# Nanobody mutations against an Acidobacteriota plasmid stabilization protein

Target, a plasmid stabilization protein from unclassified Acidobacteriota (possibly one domain of it): MNVSEPASLELTEAVRWYEERRPGWGSRLFDSVTDALTLIEAYSEIGSVRQGPFSARQFRVRGFPYVIVYRVRSDDIYVVAVAHTSRRPGYWSHRD

Starting nanobody, numbered sequentially along the chain: QVQLQESGGGLVQAGGSLRVSCAASGRISFLRGMAWFRQAPGKEREFLAAMNFLGDTNYGDSVRGRFTISRDYAKNSVDLQLDGLRPEDTAVYYCAAVLRYSLLTSEEDYDYWGQGTQVTVSS

Co-folded model of the target and the binder:
Amino acid sequence: MNVSEPASLELTEAVRWYEERRPGWGSRLFDSVTDALTLIEAYSEIGSVRQGPFSARQFRVRGFPYVIVYRVRSDDIYVVAVAHTSRRPGYWSHRD
Amino acid sequence: QVQLQESGGGLVQAGGSLRVSCAASGRISFLRGMAWFRQAPGKEREFLAAMNFLGDTNYGDSVRGRFTISRDYAKNSVDLQLDGLRPEDTAVYYCAAVLRYSLLTSEEDYDYWGQGTQVTVSS
Repeated sequence: MNVSEPASLELTEAVRWYEERRPGWGSRLFDSVTDALTLIEAYSEIGSVRQGPFSARQFRVRGFPYVIVYRVRSDDIYVVAVAHTSRRPGYWSHRD
Repeated sequence: QVQLQESGGGLVQAGGSLRVSCAASGRISFLRGMAWFRQAPGKEREFLAAMNFLGDTNYGDSVRGRFTISRDYAKNSVDLQLDGLRPEDTAVYYCAAVLRYSLLTSEEDYDYWGQGTQVTVSS
């Protein structure tokens, strides 16, 4: 599994944002993302398919308003975004 | 699963420097807290340094100011710069990882371990 640089930055920003507001909440978000990625690695088709030219899937982060946007590639799973659910749908669609 | 591989150990004269590297691979290897420990013969494993996902760091008291932990994003590695080496720094150096946010200092907090790299400091 590979995580794109934009997705890694989104996760970093989210974890820092929550930790600054309430100690321990950034670590809970991180652990929830790790749990989601573990499930995606084991069950690559667990996420809902987004229709469109990019063949992306989405999987919700438990307990937080985030989704993991990912593609199943021939050799691996590619994480495109760690997207807040309030963001414009498909804002990540140009990422590769 | 996370797989860890240490490198960069060797023989060095007292006062010298070494850089040890810990490359992580496997399913979710980028999402980790990383730490360095060492173990000399007949001694308990000693915490040296840790770095969390955000790049925050923590150091053991015995090495603060001499050792520096850093991340190499291109290699997906966490490195430990060992400066001002002394014969008492002679040990097997281990990297460890956990898929948790934290700057943990105890060996039981880490789930993944490398096989170690020998650092030997001659007088």

All structures and binding outcomes here were computed predictions, not measurements.

## Trial 1: F53N and R100V

With F53N and R100V, the binder ranked below the starting design in predicted binding. In CDR2, Phe53 had packed against target Leu11, Thr12 and Phe30. In CDR3, Arg100 had lain against target Asp31 and formed a salt bridge with Asp35. The variant could not be placed reliably, perhaps because it gave up both a hydrophobic anchor and a charge pair.

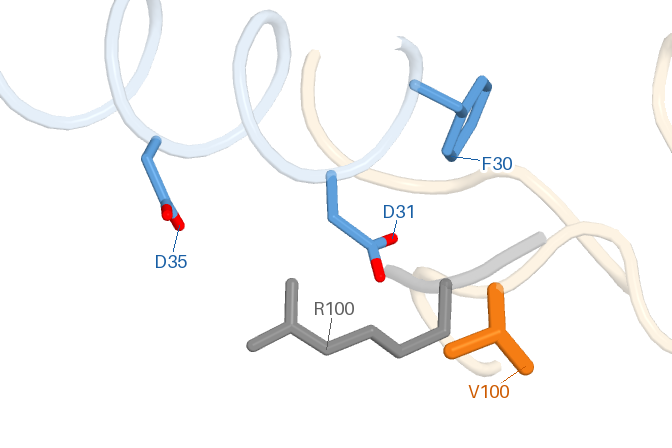
R100V laid onto the earlier pose near target Phe30, Asp31 and Asp35, with the old side chain gray, the new one orange and target residues blue. Here and below, any dashes link polar atoms that lie close in one sampled model; the text counts only contacts that most of the models share.

## Trial 2: S29F

Against the target, the S29F form was predicted to perform worse than the starting design. Ser29 in CDR1 had made no stable target contact, and the phenylalanine variant had no dependable pose. The contacts offered no explanation, and the starting design remained the current lead.

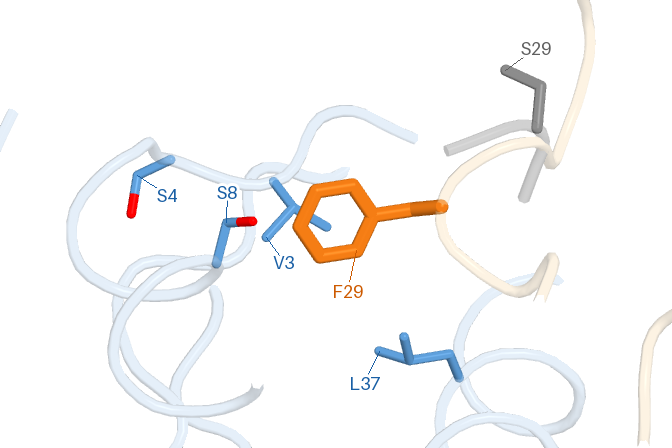
S29F laid onto the earlier pose near target Val3, Ser4, Ser8 and Leu37.

## Trial 3: R27K, I28T and R32Y

When R27K, I28T and R32Y were applied to CDR1, predicted binding rose sharply. Arg27 had rested on target Glu41, and Ile28 had grazed Leu37 and Thr38; Lys27 and Thr28 instead met target Asn2 and Met1, respectively. Arg32 had brushed target Phe30, while Tyr32 had no lasting contact. The shift toward the target's N-terminal loop may have helped, though no single mutation could be credited. This variant became the current lead.

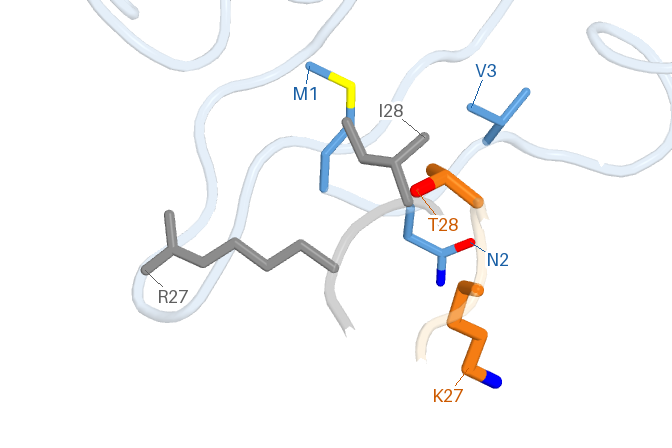
I28T and R27K beside target Met1, Asn2 and Val3, with the old binder laid onto the new pose.

## Trial 4: L54E and Y101L

With L54E and Y101L, the binder ranked far below the current lead in predicted binding. Leu54 in CDR2 had lightly touched target Thr12, Val15 and Arg16. Tyr101 in CDR3 had packed against target Val15, Ser27 and Phe30, with a backbone hydrogen bond to Asp31. No reliable pose emerged. Losing the ring, placing a charge near Val15, or both could have been responsible.

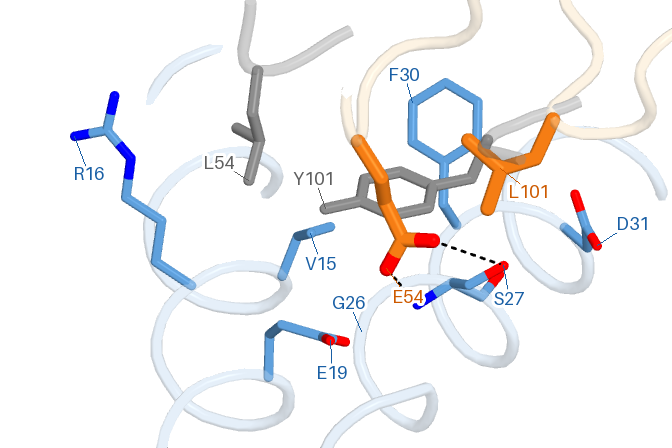
Y101L and L54E near target Val15, Arg16, Ser27, Phe30 and Asp31.

## Trial 5: F53W

The F53W form was predicted to perform far worse than the current lead. Phe53 had sat against target Leu11, Thr12 and Phe30, whereas the tryptophan variant had no convincing placement. Both residues are aromatic, so the larger indole probably did not fit this patch.

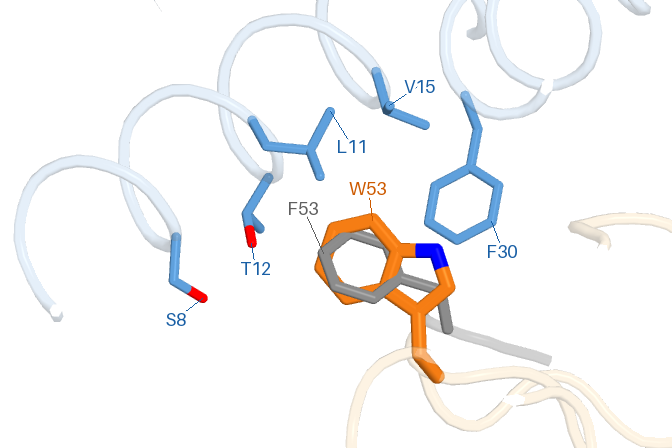
F53W near target Ser8, Leu11, Thr12, Val15 and Phe30.

## Trial 6: S29F and Y101F

With S29F and Y101F applied, predicted binding went up. Phe101 kept the tyrosine's packing on target Val15, Ser27 and Phe30 and its backbone hydrogen bond to Asp31, so the hydroxyl appeared dispensable. Phe29, like the serine, made no steady contact. S29F alone had hurt the starting design, but the background had since changed, so the gain could not be assigned to either mutation. Both were carried into the new lead.

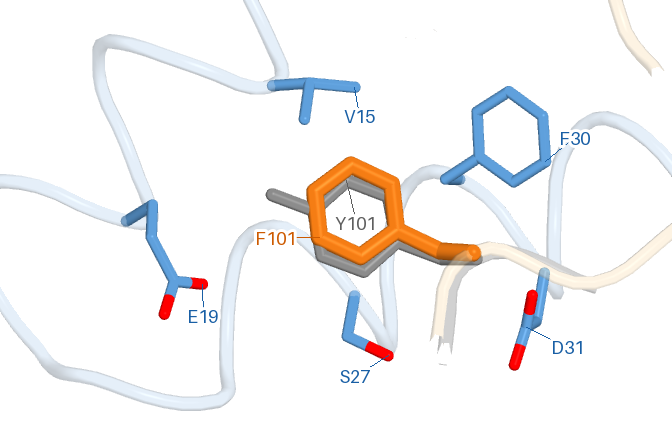
Y101F near target Val15, Glu19, Ser27, Phe30 and Asp31.

## Trial 7: F101P

With F101P, the binder ranked far below the current lead in predicted binding. Phe101 had supplied a ring against target Val15, Ser27 and Phe30 and a backbone hydrogen bond to Asp31; the variant lacked a credible pose. Proline has no aromatic ring or backbone NH and constrains the loop, any of which could have mattered.

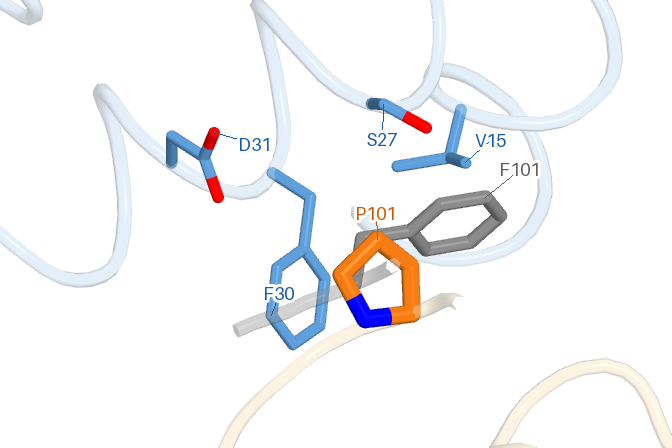
F101P near target Val15, Ser27, Phe30 and Asp31.

## Trial 8: F53V

Against the target, the F53V form was predicted to do worse than the current lead. Val53 still reached target Phe30 but lost Leu11 and Thr12, while binder Thr28 picked up target Val3. Valine was apparently too short to span the patch that phenylalanine had covered.

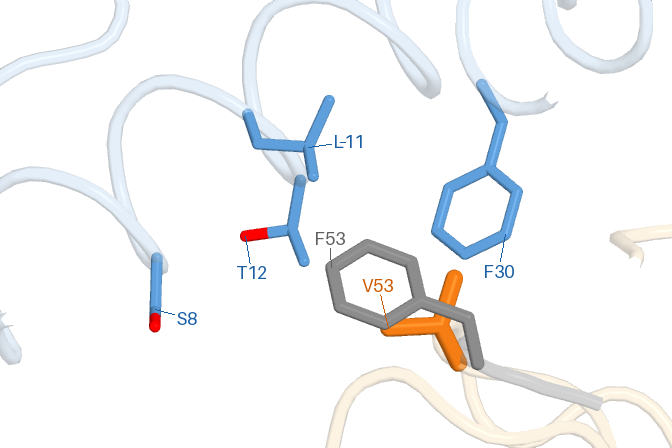
F53V near target Ser8, Leu11, Thr12 and Phe30.

## Trial 9: L104Y

When L104Y was applied, predicted binding increased. Neither leucine nor tyrosine at this CDR3 position contacted the target consistently, but binder Arg100 gained a hydrogen bond to target Thr34. The tyrosine may have acted indirectly, by influencing the loop's shape. This variant became the current lead.

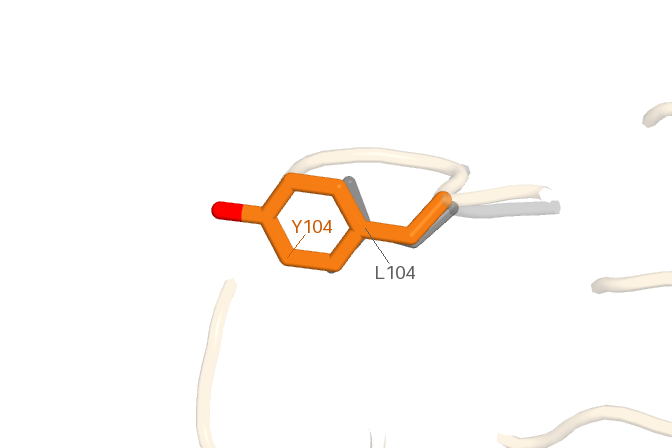
L104Y, with no target residue close enough to be drawn.

## Trial 10: N58E

With N58E, the binder ranked alongside the current lead in predicted binding. This CDR2 position had no regular target contact before or after, so the added charge presumably had no partner to attract or repel. Asn58 was retained.

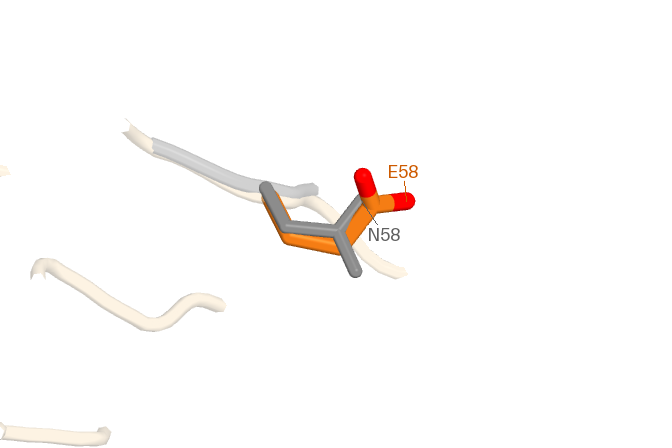
N58E, with no target residue near enough to show.

## Trial 11: F30Y and R100S

The form carrying F30Y and R100S was predicted to perform far worse than the current lead. In CDR1, Tyr30 kept the phenylalanine's packing on target Val3 and Ser8 and added a hydrogen bond to Ser8. Ser100 only skimmed target Phe30 and Asp31, without the arginine's hydrogen bond to Thr34 or salt bridge to Asp35. Binder Leu54 also lost target Val15, and Phe101 lost its backbone bond to Asp31. Removing the arginine seemed the likelier cause, although it was not isolated.

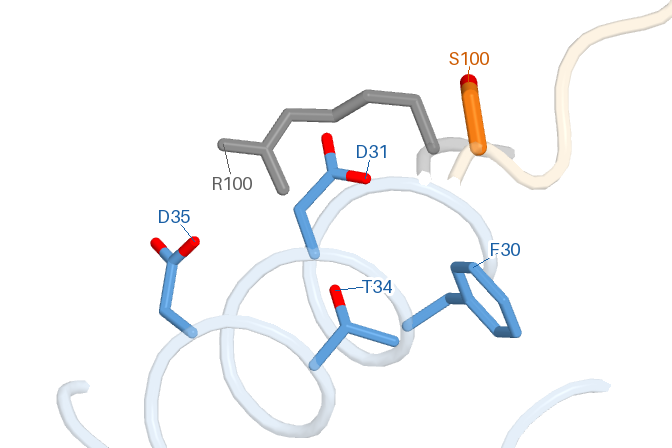
R100S near target Phe30, Asp31, Thr34 and Asp35.

## Trial 12: F53M, L99V and R100N

With F53M, L99V and R100N applied, predicted binding fell steeply. Met53 held target Thr12 and Phe30 but not Leu11, which the binder's own Phe30 now touched. In CDR3, Val99 packed on target Phe30 and Thr34 but lacked Leu99's backbone hydrogen bond to Thr34. Asn100 merely brushed target Phe30, losing the arginine's links to Asp31, Thr34 and Asp35, and Phe101's backbone bond disappeared. The extra packing apparently could not make up for these losses.

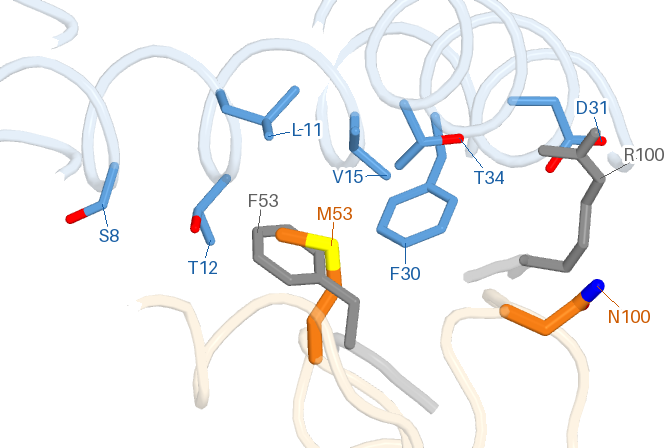
F53M and R100N near target Leu11, Thr12, Phe30, Asp31 and Thr34.

## Trial 13: F30I, F53L and L99I

With F30I, F53L and L99I, the binder ranked far below the current lead in predicted binding. Ile30 kept target Ser8 but lost Val3, and Leu53 kept target Thr12 and Phe30 but lost Leu11. Ile99 added target Phe30 and still packed on Thr34, though without the backbone hydrogen bond. Binder Thr28 and Phe101 gained target Val3 and Glu19, respectively, but Arg100's packing and Phe101's backbone bond to Asp31 both vanished. All three replacements were hydrophobic, suggesting that shape mattered too.

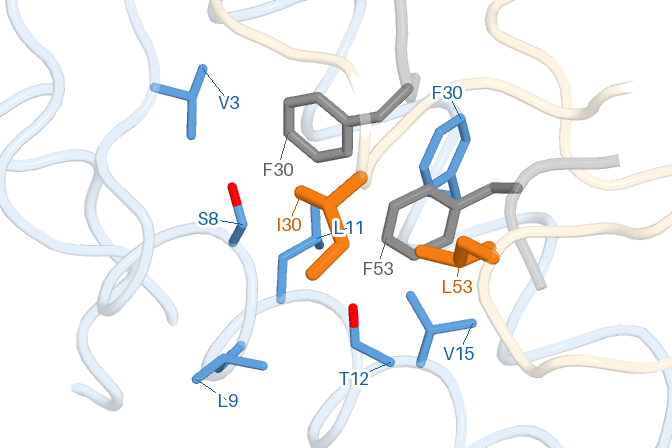
F53L and F30I near target Val3, Ser8, Leu11, Thr12 and Phe30.

## Trial 14: L31V

Against the target, the L31V form was predicted to fare worse than the current lead. Both residues at this CDR1 position packed on target Phe30, and binder Thr28 gained target Asn2 and Val3. The contacts did not account for the drop, though the shorter, branched valine may have fitted less snugly.

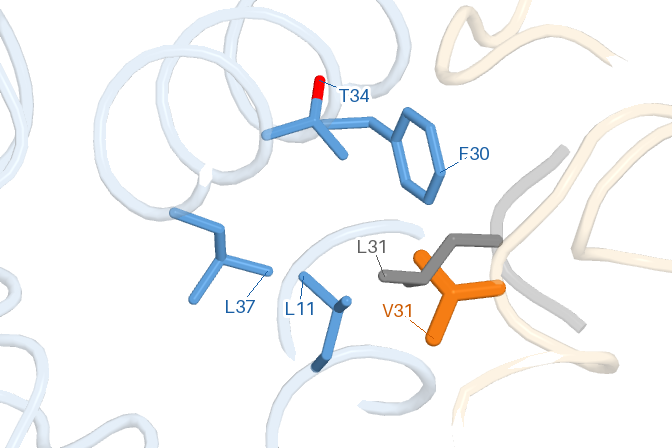
L31V near target Leu11, Phe30, Thr34 and Leu37.

## Trial 15: F101W

When F101W was applied, predicted binding went down. Trp101 preserved the packing on target Val15, Ser27 and Phe30 and the backbone bond to Asp31, but neighboring Arg100 no longer lay against Asp31. The bulkier ring may have nudged the loop out of place.

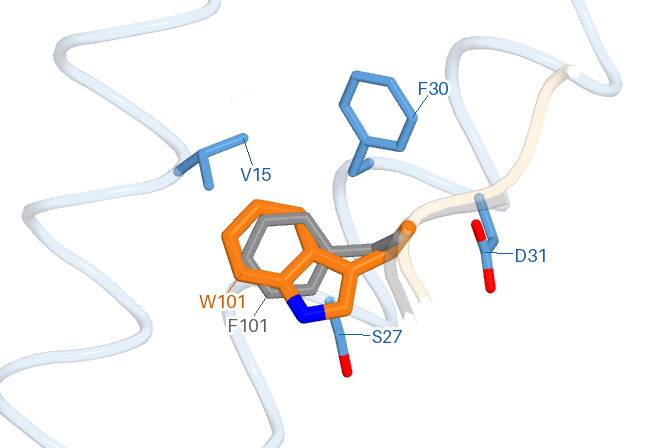
F101W near target Val15, Ser27, Phe30 and Asp31.

## Trial 16: K27R

With K27R, the binder ranked level with the current lead in predicted binding. Arginine rested on target Asn2 just as lysine had, suggesting that either long, basic side chain suited this spot. Lys27 was retained.

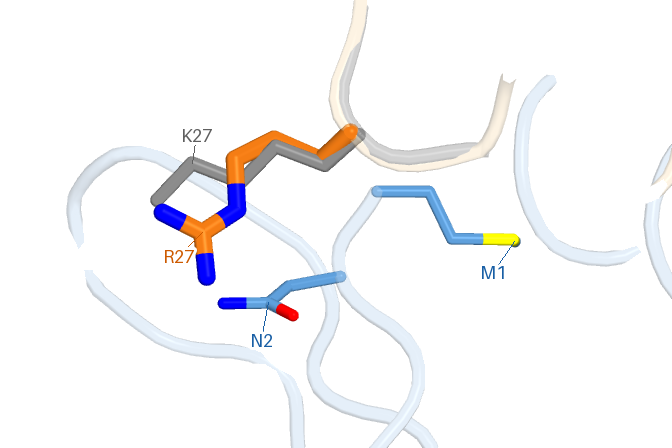
K27R beside target Met1 and Asn2.

## The final design

The best design overall came from trial 9 and carried R27K, I28T, S29F, R32Y, Y101F and L104Y. Its predicted binding was far better than that of the starting design, and its interface was modelled with confidence.

Final sequence: QVQLQESGGGLVQAGGSLRVSCAASGKTFFLYGMAWFRQAPGKEREFLAAMNFLGDTNYGDSVRGRFTISRDYAKNSVDLQLDGLRPEDTAVYYCAAVLRFSLYTSEEDYDYWGQGTQVTVSS

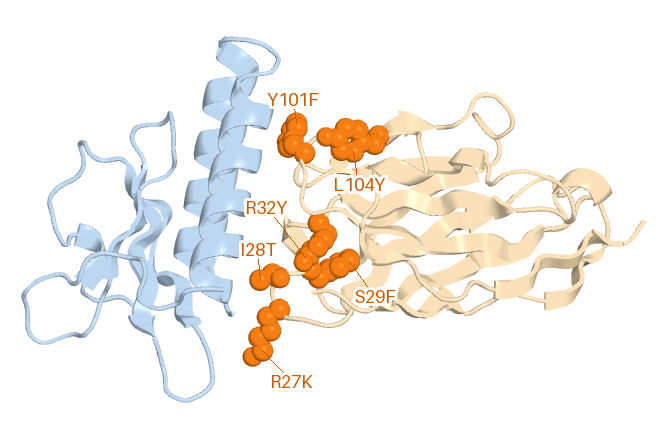
The final complex, with the target pale blue, the binder pale orange and side chains that differ from the start as orange spheres.

## What this target wants from a binder

The predictions favored hydrophobic side chains of the right size on the helical surface around target Phe30. Binder Phe53 spanned Leu11, Thr12 and Phe30, where valine seemed too small and tryptophan too large. At binder position 101, phenylalanine or tyrosine covered Val15, Ser27 and Phe30, while tryptophan and especially proline were disfavored. Leucine was preferred to valine at binder position 31, and Leu54 bordered the patch at target Val15 and Arg16.

Beside this patch, the favored design used Arg100 to reach target Asp31, Thr34 and Asp35, with backbone hydrogen bonds from Leu99 to Thr34 and from Phe101 to Asp31. Every variant that replaced Arg100 or Leu99 was predicted to bind worse, though each carried other mutations.

Toward the target's N-terminus, the predictions supported lysine or arginine at binder position 27 against Asn2, with Thr28 on Met1 and the binder's Phe30 on Val3 and Ser8. Tyr104 was favored despite making no steady contact. The changes to avoid, on these predictions, were resizing the rings at positions 53 and 101 and giving up the polar links to target Asp31, Thr34 and Asp35.